Mutating a nanobody against a Veillonella LpdD-like protein

The most distinctive residue at this site is a glutamate that sits on a helix among isoleucines and leucines, putting a negative charge right beside a greasy patch. A neighboring helix and some histidine-bearing loops complete the surface. The target is an LpdD-like chaperone-like domain-containing protein from Veillonella, and the binder is a nanobody (VHH).

Target sequence: MNSYDEMKVKRYTYGVTPYCIQAIVTFVGQDISVTIGGGNRYHIGAVAIATPSESIINPGKTTITTSVMAVLGHKDDVLAKDAAIKLSRHFNTTVTVSVGVHVDDADILDIEKLLENSKLLVEQIIQN

Starting nanobody: QVQLVESGGGLVQAGGSLRLSCAASGRNFSVYDGGWFRQAPGKEREFVAVVNAFVGSTDYAHSVKGRFTISRDNAKNTVYLQMNSLKPEDTAVYYCAVWLEFGGRILPTYWGQGTQVTVSS

Modelled complex:
């Protein structure tokens, strides 16, 4: 069976409870679908898609075109957009990212840890 | 034990340039939005510029657009404000701030002590 007939899946984890962030990366042909969840209440707050294209402004250079849809607004949409852009640039392909990161009754330090772990998880995907 | 320290202020002639730095210590602020605010004597503190933590998008007060550029260097835990084509009305104490936004809420802002910028005519 050649690679075009199956969807391969990789799993990534960064951090510890209650700040653990997980990603499921599904390879859809050359393209990539990523689901990121974390904290103590999993949900989806935003989804982003990013794809490389030749820059209209600077021909011969690659730009990343993105679209973002948010369910609850802030930070999840920023996380989804950031991850989609970075992964699309690195893999030079279309990437979708769905993100939901939440901790009930979080204080500022809890949220800081969740956000830092989310950023490091994306770096882990890039470096693997 | 969070501390933000601004530097790079001073006296400059109109039309000149300054680069402000805001170095954070005690904690990594790479996931915080960073920004600059300023306060002239007798006036309220006003927004100048922001750089977002993740996407890195920026926004500016209309009075400084095209003249000021905000940037960040997460490896140095530092936010910068390049100020070009300075005018006497830019004279103020400039404050660095960092904050988190999560789930539609803005959480407590950390502020630096401020650095004086004086633009002479």
């Amino acid at each position: 069976m050649n690679s075009y007939d199956e969807m391969k899946v990789k799993r990534y984890t960064y951090g510890v409870t209650p700040y653990c962030i997980q990603a499921i990366v599904t390879f859809v042909g050359q393209d990539i679908s990523v689901t990121i969840g974390g904290g103590n209440r999993y949900h989806i707050g935003a989804v982003a898609i990013a794809t490389p294209s030749e820059s209209i402004i600077n021909p011969g250079k690659t730009t990343i075109t993105t679209s973002v849809m948010a369910v609850l607004g802030h930070k999840d949409d920023v996380l989804a957009k950031d991850a989609a852009i970075k992964l699309s640039r690195h893999f030079n392909t279309t990437v979708t990212v769905s993100v939901g990161v939440h901790v009930d009754d979080a204080d500022i330090l809890d949220i800081e840890k969740l956000l830092e772990n989310s950023k490091l998880l994306v770096e882990q995907i890039i470096q693997n | 034990q969070v501390q933000l320290v601004e530097s790079g202020g001073g006296l400059v002639q109109a039309g000149g340039s300054l680069r402000l730095s805001c170095a954070a210590s005690g904690r990594n602020f790479s996931v915080y939005d960073g920004g600059w605010f300023r306060q002239a004597p007798g006036k309220e503190r006003e927004f100048v510029a922001v750089v977002n933590a993740f996407v890195g998008s920026t926004d500016y007060a209309h009075s400084v657009k095209g003249r000021f550029t905000i940037s960040r260097d997460n490896a140095k835990n530092t936010v910068y404000l390049q100020m070009n084509s300075l005018k006497p009305e830019d004279t103020a104490v400039y404050y660095c701030a960092v904050w988190l936004e999560f789930g539609g809420r803005i959480l407590p802002t950390y502020w630096g002590q401020g650095t004086q910028v004086t633009v002479s005519s």

Every structure and binding effect here is computed rather than measured. Numbering runs sequentially along each chain and follows no antibody scheme. Each step mutates the best design so far, called the parent.

1. R27K on the target: probable impairment of predicted binding. In the parent, CDR1 Arg27 lies against target Leu109 and forms a salt bridge with target Glu112. Lysine keeps the charge but lacks arginine's flat, multi-donor tip, which may fit this spot better. The variant has no reliable pose, so that is an inference, and Arg27 stays.

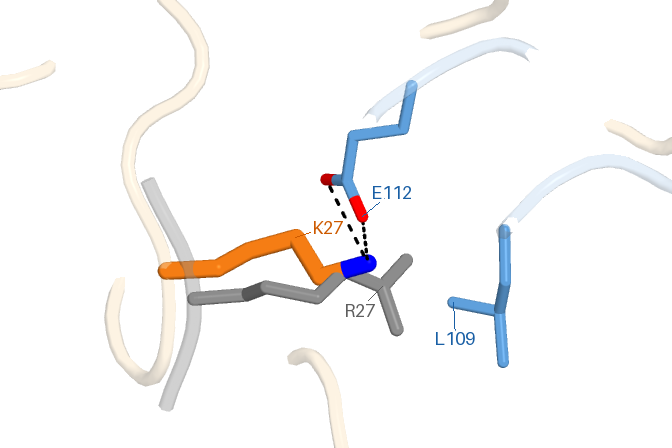
R27K beside target Leu109 and Glu112, with the old side chain gray, the new one orange and target residues blue. Dashes in these pictures mark polar contacts in a single prediction; the discussion ignores those that don't recur across predictions.

2. Status of L100Y: predicted affinity greatly diminished versus the parent. Leu100 in CDR3 nestles among Ile108, Ile111, Glu112 and Leu115 on the target helix. Tyrosine cannot be placed with confidence, but its larger ring and polar hydroxyl plausibly fit this mostly aliphatic surface poorly. Leucine is kept.

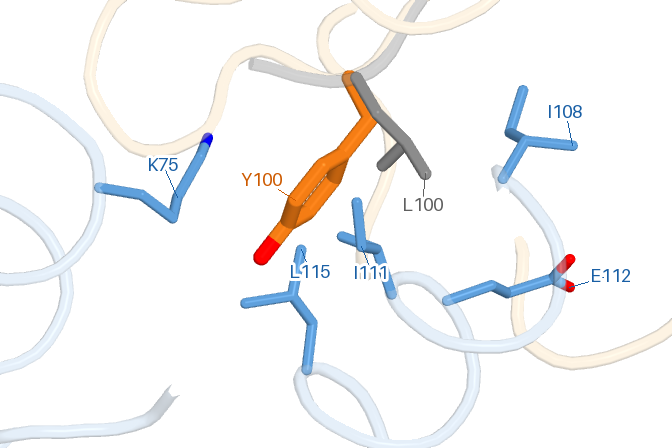
L100Y laid onto the parent's pose, near target Ile108, Ile111, Glu112 and Leu115.

3. The Y32T variant is expected to bind the target far less tightly than the parent. CDR1 Tyr32 both rests against target Glu112 and hydrogen-bonds to it. Threonine also has a hydroxyl, but is probably too short to deliver it to the same place. No dependable pose emerges, and the mutation is dropped.

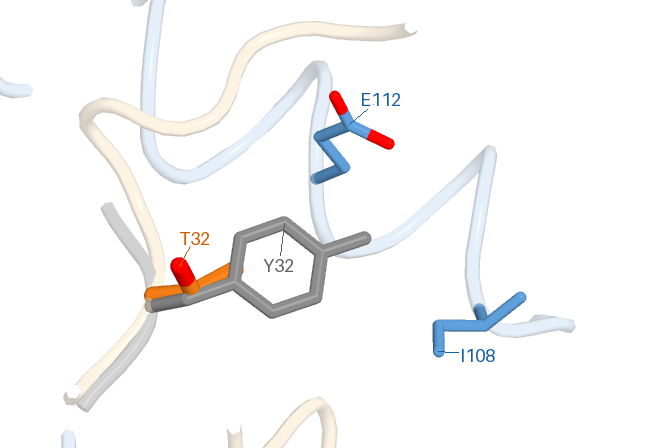
Y32T superimposed on the parent's pose, with target Ile108 and Glu112.

4. Next is E101G, and the result is predicted to be a looser binder than the parent. CDR3 Glu101 leans on target His74. Glycine removes that side chain and frees the backbone, which could unsettle the contacting binder residues on either side. The variant's geometry is too uncertain to separate these effects. Glu101 remains.

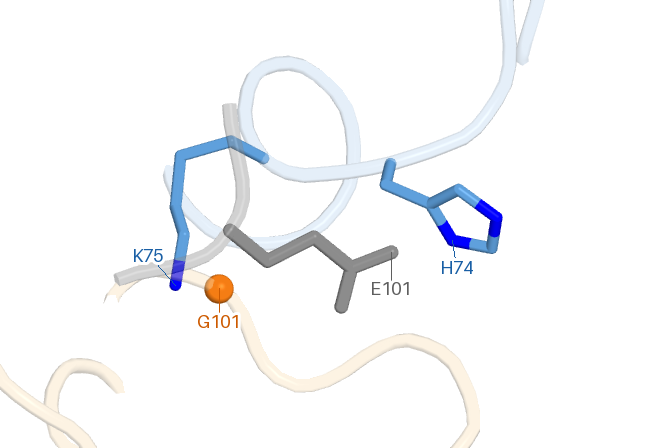
E101G overlaid on the parent's pose, beside target His74 and Lys75.

5. Against the parent, V31R likely loses on predicted binding, and by a lot. CDR1 Val31 sits close against target Glu112, Leu115 and Glu116. Those glutamates might seem to invite an arginine, yet no convincing complex results. A long, charged side chain probably lacks room where a compact valine fits, and valine stays.

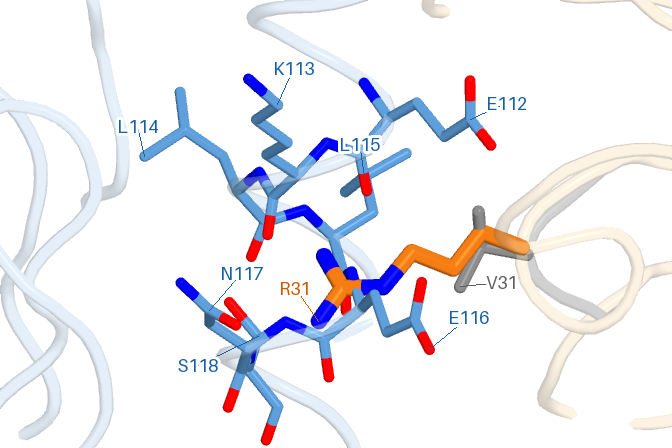
V31R laid onto the parent's pose, along the target stretch from Glu112 to Ser118.

6. F54Y on the target: a predicted impairment of binding. Phe54 in CDR2 spans the two target helices, touching Val78, Leu79, Asp82, Leu115 and Lys119, as well as loop residue Lys75. Tyrosine adds only a hydroxyl, but burying one without a partner is costly. That is a possible cause, though the new pose is unreliable. The parent is unchanged.

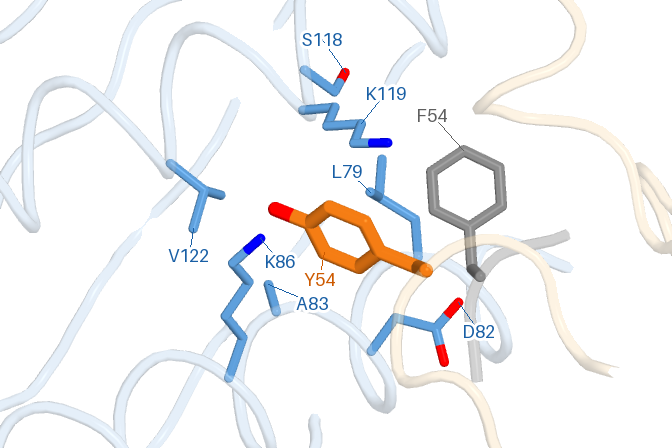
F54Y among target Leu79, Asp82, Ala83, Lys86, Ser118, Lys119 and Val122.

7. Status of N52G: predicted affinity about the same as the parent's. Neither asparagine nor glycine at this CDR2 position makes a lasting contact with the target, which fits the neutral result. With no clear gain, Asn52 is retained.

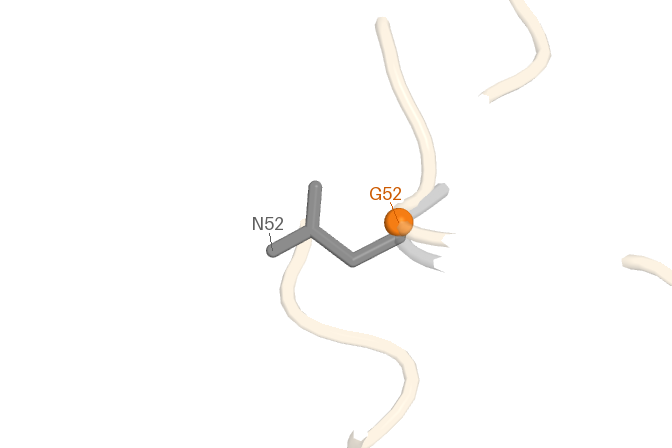
N52G, with no target residue near enough to draw.

8. The Y32A/F102I/Y110N variant is expected to bind much less tightly than the parent. It removes three aromatic rings. Tyr32 hydrogen-bonds to target Glu112, CDR3 Phe102 tucks among target Lys75, Val101, His102, Ile111 and Leu115, and CDR3 Tyr110 touches target Ile108. The smaller replacements yield no trustworthy pose. Step 3 makes the loss of Tyr32 a suspect, but the blame cannot be divided here, and all three are discarded.

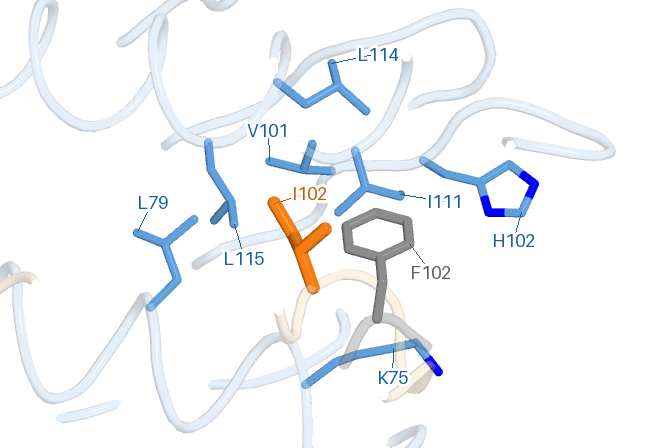
F102I with target Lys75, Leu79, Val101, His102, Ile111, Leu114 and Leu115.

9. With Y110R under evaluation, the expected result is a far looser binder than the parent. Tyr110 contacts only target Ile108, so the size of the drop is not obvious from the contacts. Arginine may bring an unwelcome charge to this hydrophobic edge or disturb the base of CDR3, but its placement is unresolved. The parent stands.

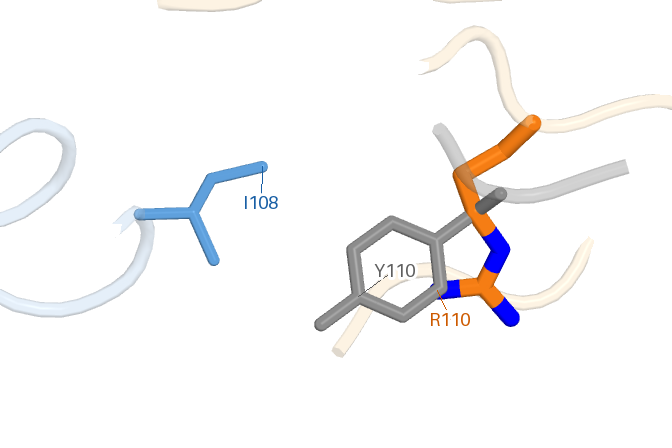
Y110R next to target Ile108.

10. Against the parent, N28R/E101D/F102R is predicted to lose heavily on binding. In the parent, CDR1 Asn28 only grazes target Glu112, Glu101 meets target His74, and Phe102 fills a largely hydrophobic hollow. Putting a charge in that hollow looks like the greatest liability, although a triple mutant with no settled pose cannot prove it. None is carried forward.

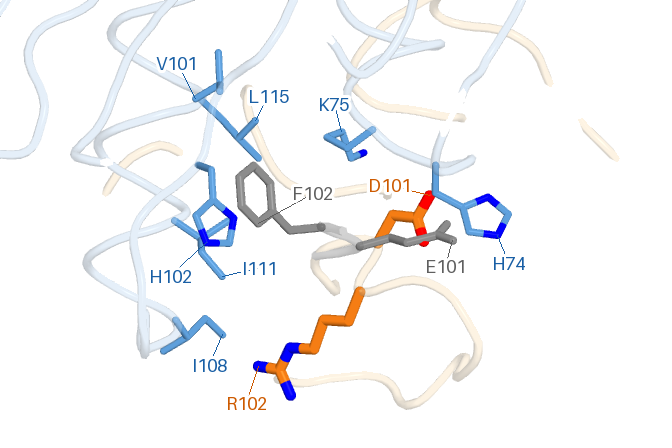
E101D/F102R laid onto the parent's pose, near target His74, Lys75, Val101, His102, Ile111 and Leu115.

11. R105V on the target: probable improvement in predicted binding. CDR3 Arg105 merely brushes target Ala106, whereas Val105 settles against target Ile111. A small nonpolar side chain presumably suits the rim of the greasy patch better than a long charged one. Elsewhere, binder Phe54 picks up target Ala83, and binder Val31 loses touch with target Glu112. This variant becomes the parent.

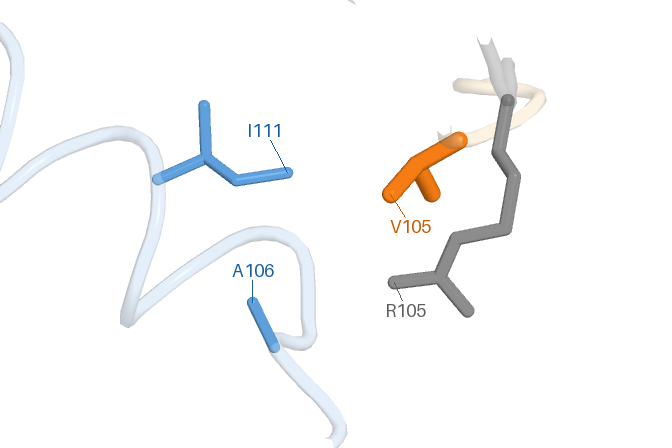
R105V with target Ala106 and Ile111.

12. Status of R27A/G103K/Y110I: predicted affinity greatly improved over the parent. CDR3 Gly103 hardly reached target Lys75. Lys103 now forms a salt bridge with target Asp76, hydrogen-bonds to target His43 and the backbone of His74 and Val101, and runs alongside His74, Lys75 and His102. That is a good setting for lysine, whose slender chain can carry an ammonium group into a cluster of acceptors. Meanwhile, Ala27 gives up arginine's packing against target Leu109 and only skims Glu112, and Ile110 makes no steady contact where tyrosine had by now only grazed target Ile108. Binder Phe54 shifts from target Ala83, Lys86 and Val122 toward Val78 and Leu115, and binder Val55 gains target Lys81. The contacts point to Lys103, but this step alone cannot assign credit. All three mutations join R105V in the new parent.

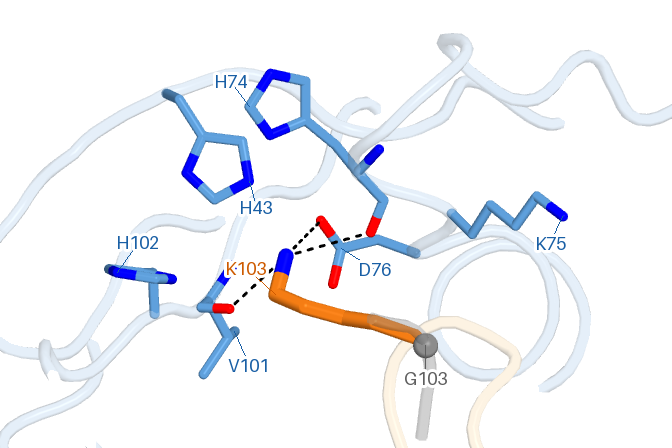
G103K with target His43, His74, Lys75, Asp76, Val101 and His102.

13. The F102L variant is expected to hold the target far more weakly than the parent. Phe102 now sits against target Val101, Ile111, Leu114 and Leu115. Leucine is also hydrophobic but gives no credible pose, suggesting that the ring's size and flatness matter. The isoleucine and arginine combinations in steps 8 and 10 fit that reading. Phenylalanine stays.

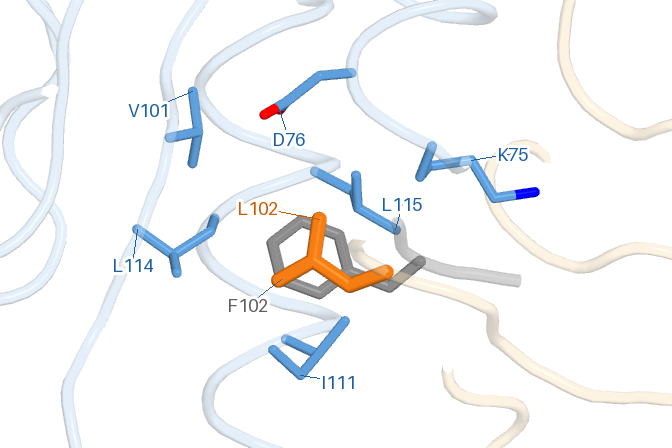
F102L near target Lys75, Asp76, Val101, Ile111, Leu114 and Leu115.

14. The mutation here is K103F, and it is modelled as a much looser binder than the parent. Phenylalanine can supply neither the salt bridge to target Asp76 nor the hydrogen bonds to target His43 and the nearby backbone, and its position is uncertain. This supports an important role for Lys103, though the ring might also simply clash. Lysine is kept.

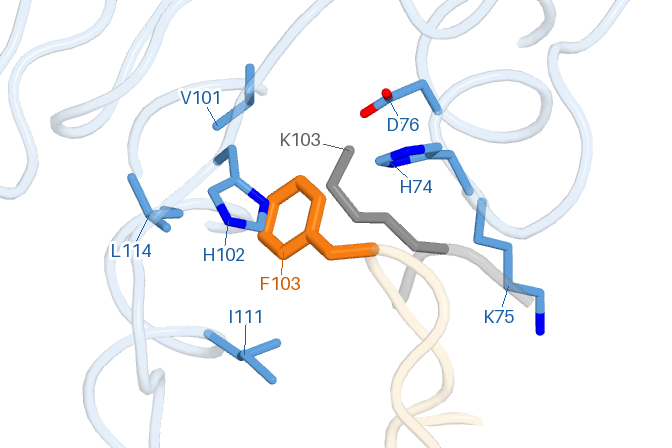
K103F near target His74, Lys75, Asp76, Val101 and His102.

15. Against the parent, V55G is predicted to lose on binding by a wide margin. CDR2 Val55 rests on target Lys81 and Asp82, and its backbone hydrogen-bonds to Asp82. Glycine could in principle keep that bond, but it removes the side-chain packing and may leave the loop too mobile to hold its place. There is no firm pose to check this against, and Val55 stays.

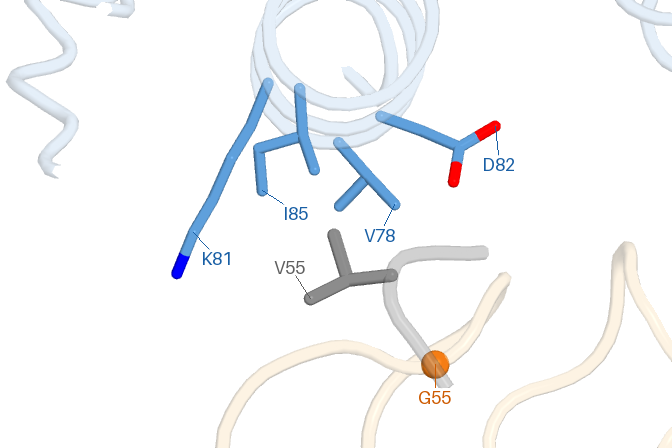
V55G with target Val78, Lys81, Asp82 and Ile85.

The best design is the one from step 12, carrying R27A/G103K/R105V/Y110I. It is predicted to bind far better than the starting nanobody, with moderate confidence in the modelled interface.

Final nanobody: QVQLVESGGGLVQAGGSLRLSCAASGANFSVYDGGWFRQAPGKEREFVAVVNAFVGSTDYAHSVKGRFTISRDNAKNTVYLQMNSLKPEDTAVYYCAVWLEFKGVILPTIWGQGTQVTVSS

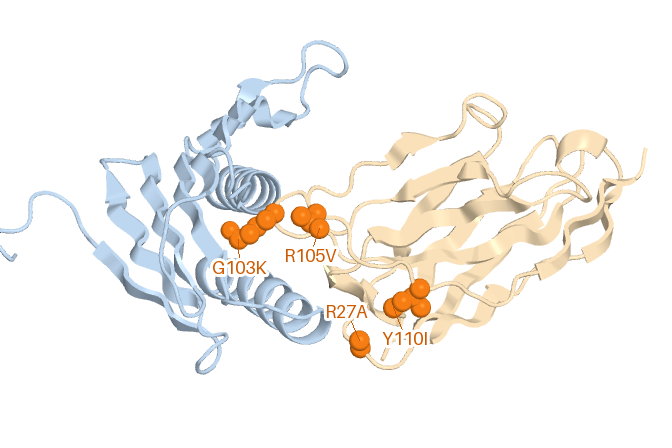
The whole final complex, with the target pale blue, the binder pale orange and the side chains of R27A/G103K/R105V/Y110I as orange spheres.

For this target, the predictions favor a CDR3 that combines hydrophobic fit with a well-placed charge. Binder Phe102 supplies a ring against target Val101, Ile111, Leu114 and Leu115, while binder Lys103 reaches the polar cluster around target Asp76 and His43. Aliphatic side chains at binder positions 100, 105 and 107 suit the surface around target Ile108 and Ile111.

In CDR1, they favor Tyr32 for its hydrogen bond to target Glu112 and a compact Val31 against target Leu115 and Glu116. Binder Asn28 also hydrogen-bonds to Glu116 in the final model. In CDR2, they favor nonpolar Phe54 between the helices and Val55 on target Lys81 and Asp82.

The predictions argue against tyrosine at binder positions 54 or 100, arginine at 31 or 110, glycine at 55 or 101, phenylalanine at 103, and removing the rings at 32 or 102. Positions 27 and 110 need a more careful reading: R27K and Y110R each lower predicted binding, yet the best design does without either original residue. One unfavorable substitution does not show that a side chain is indispensable.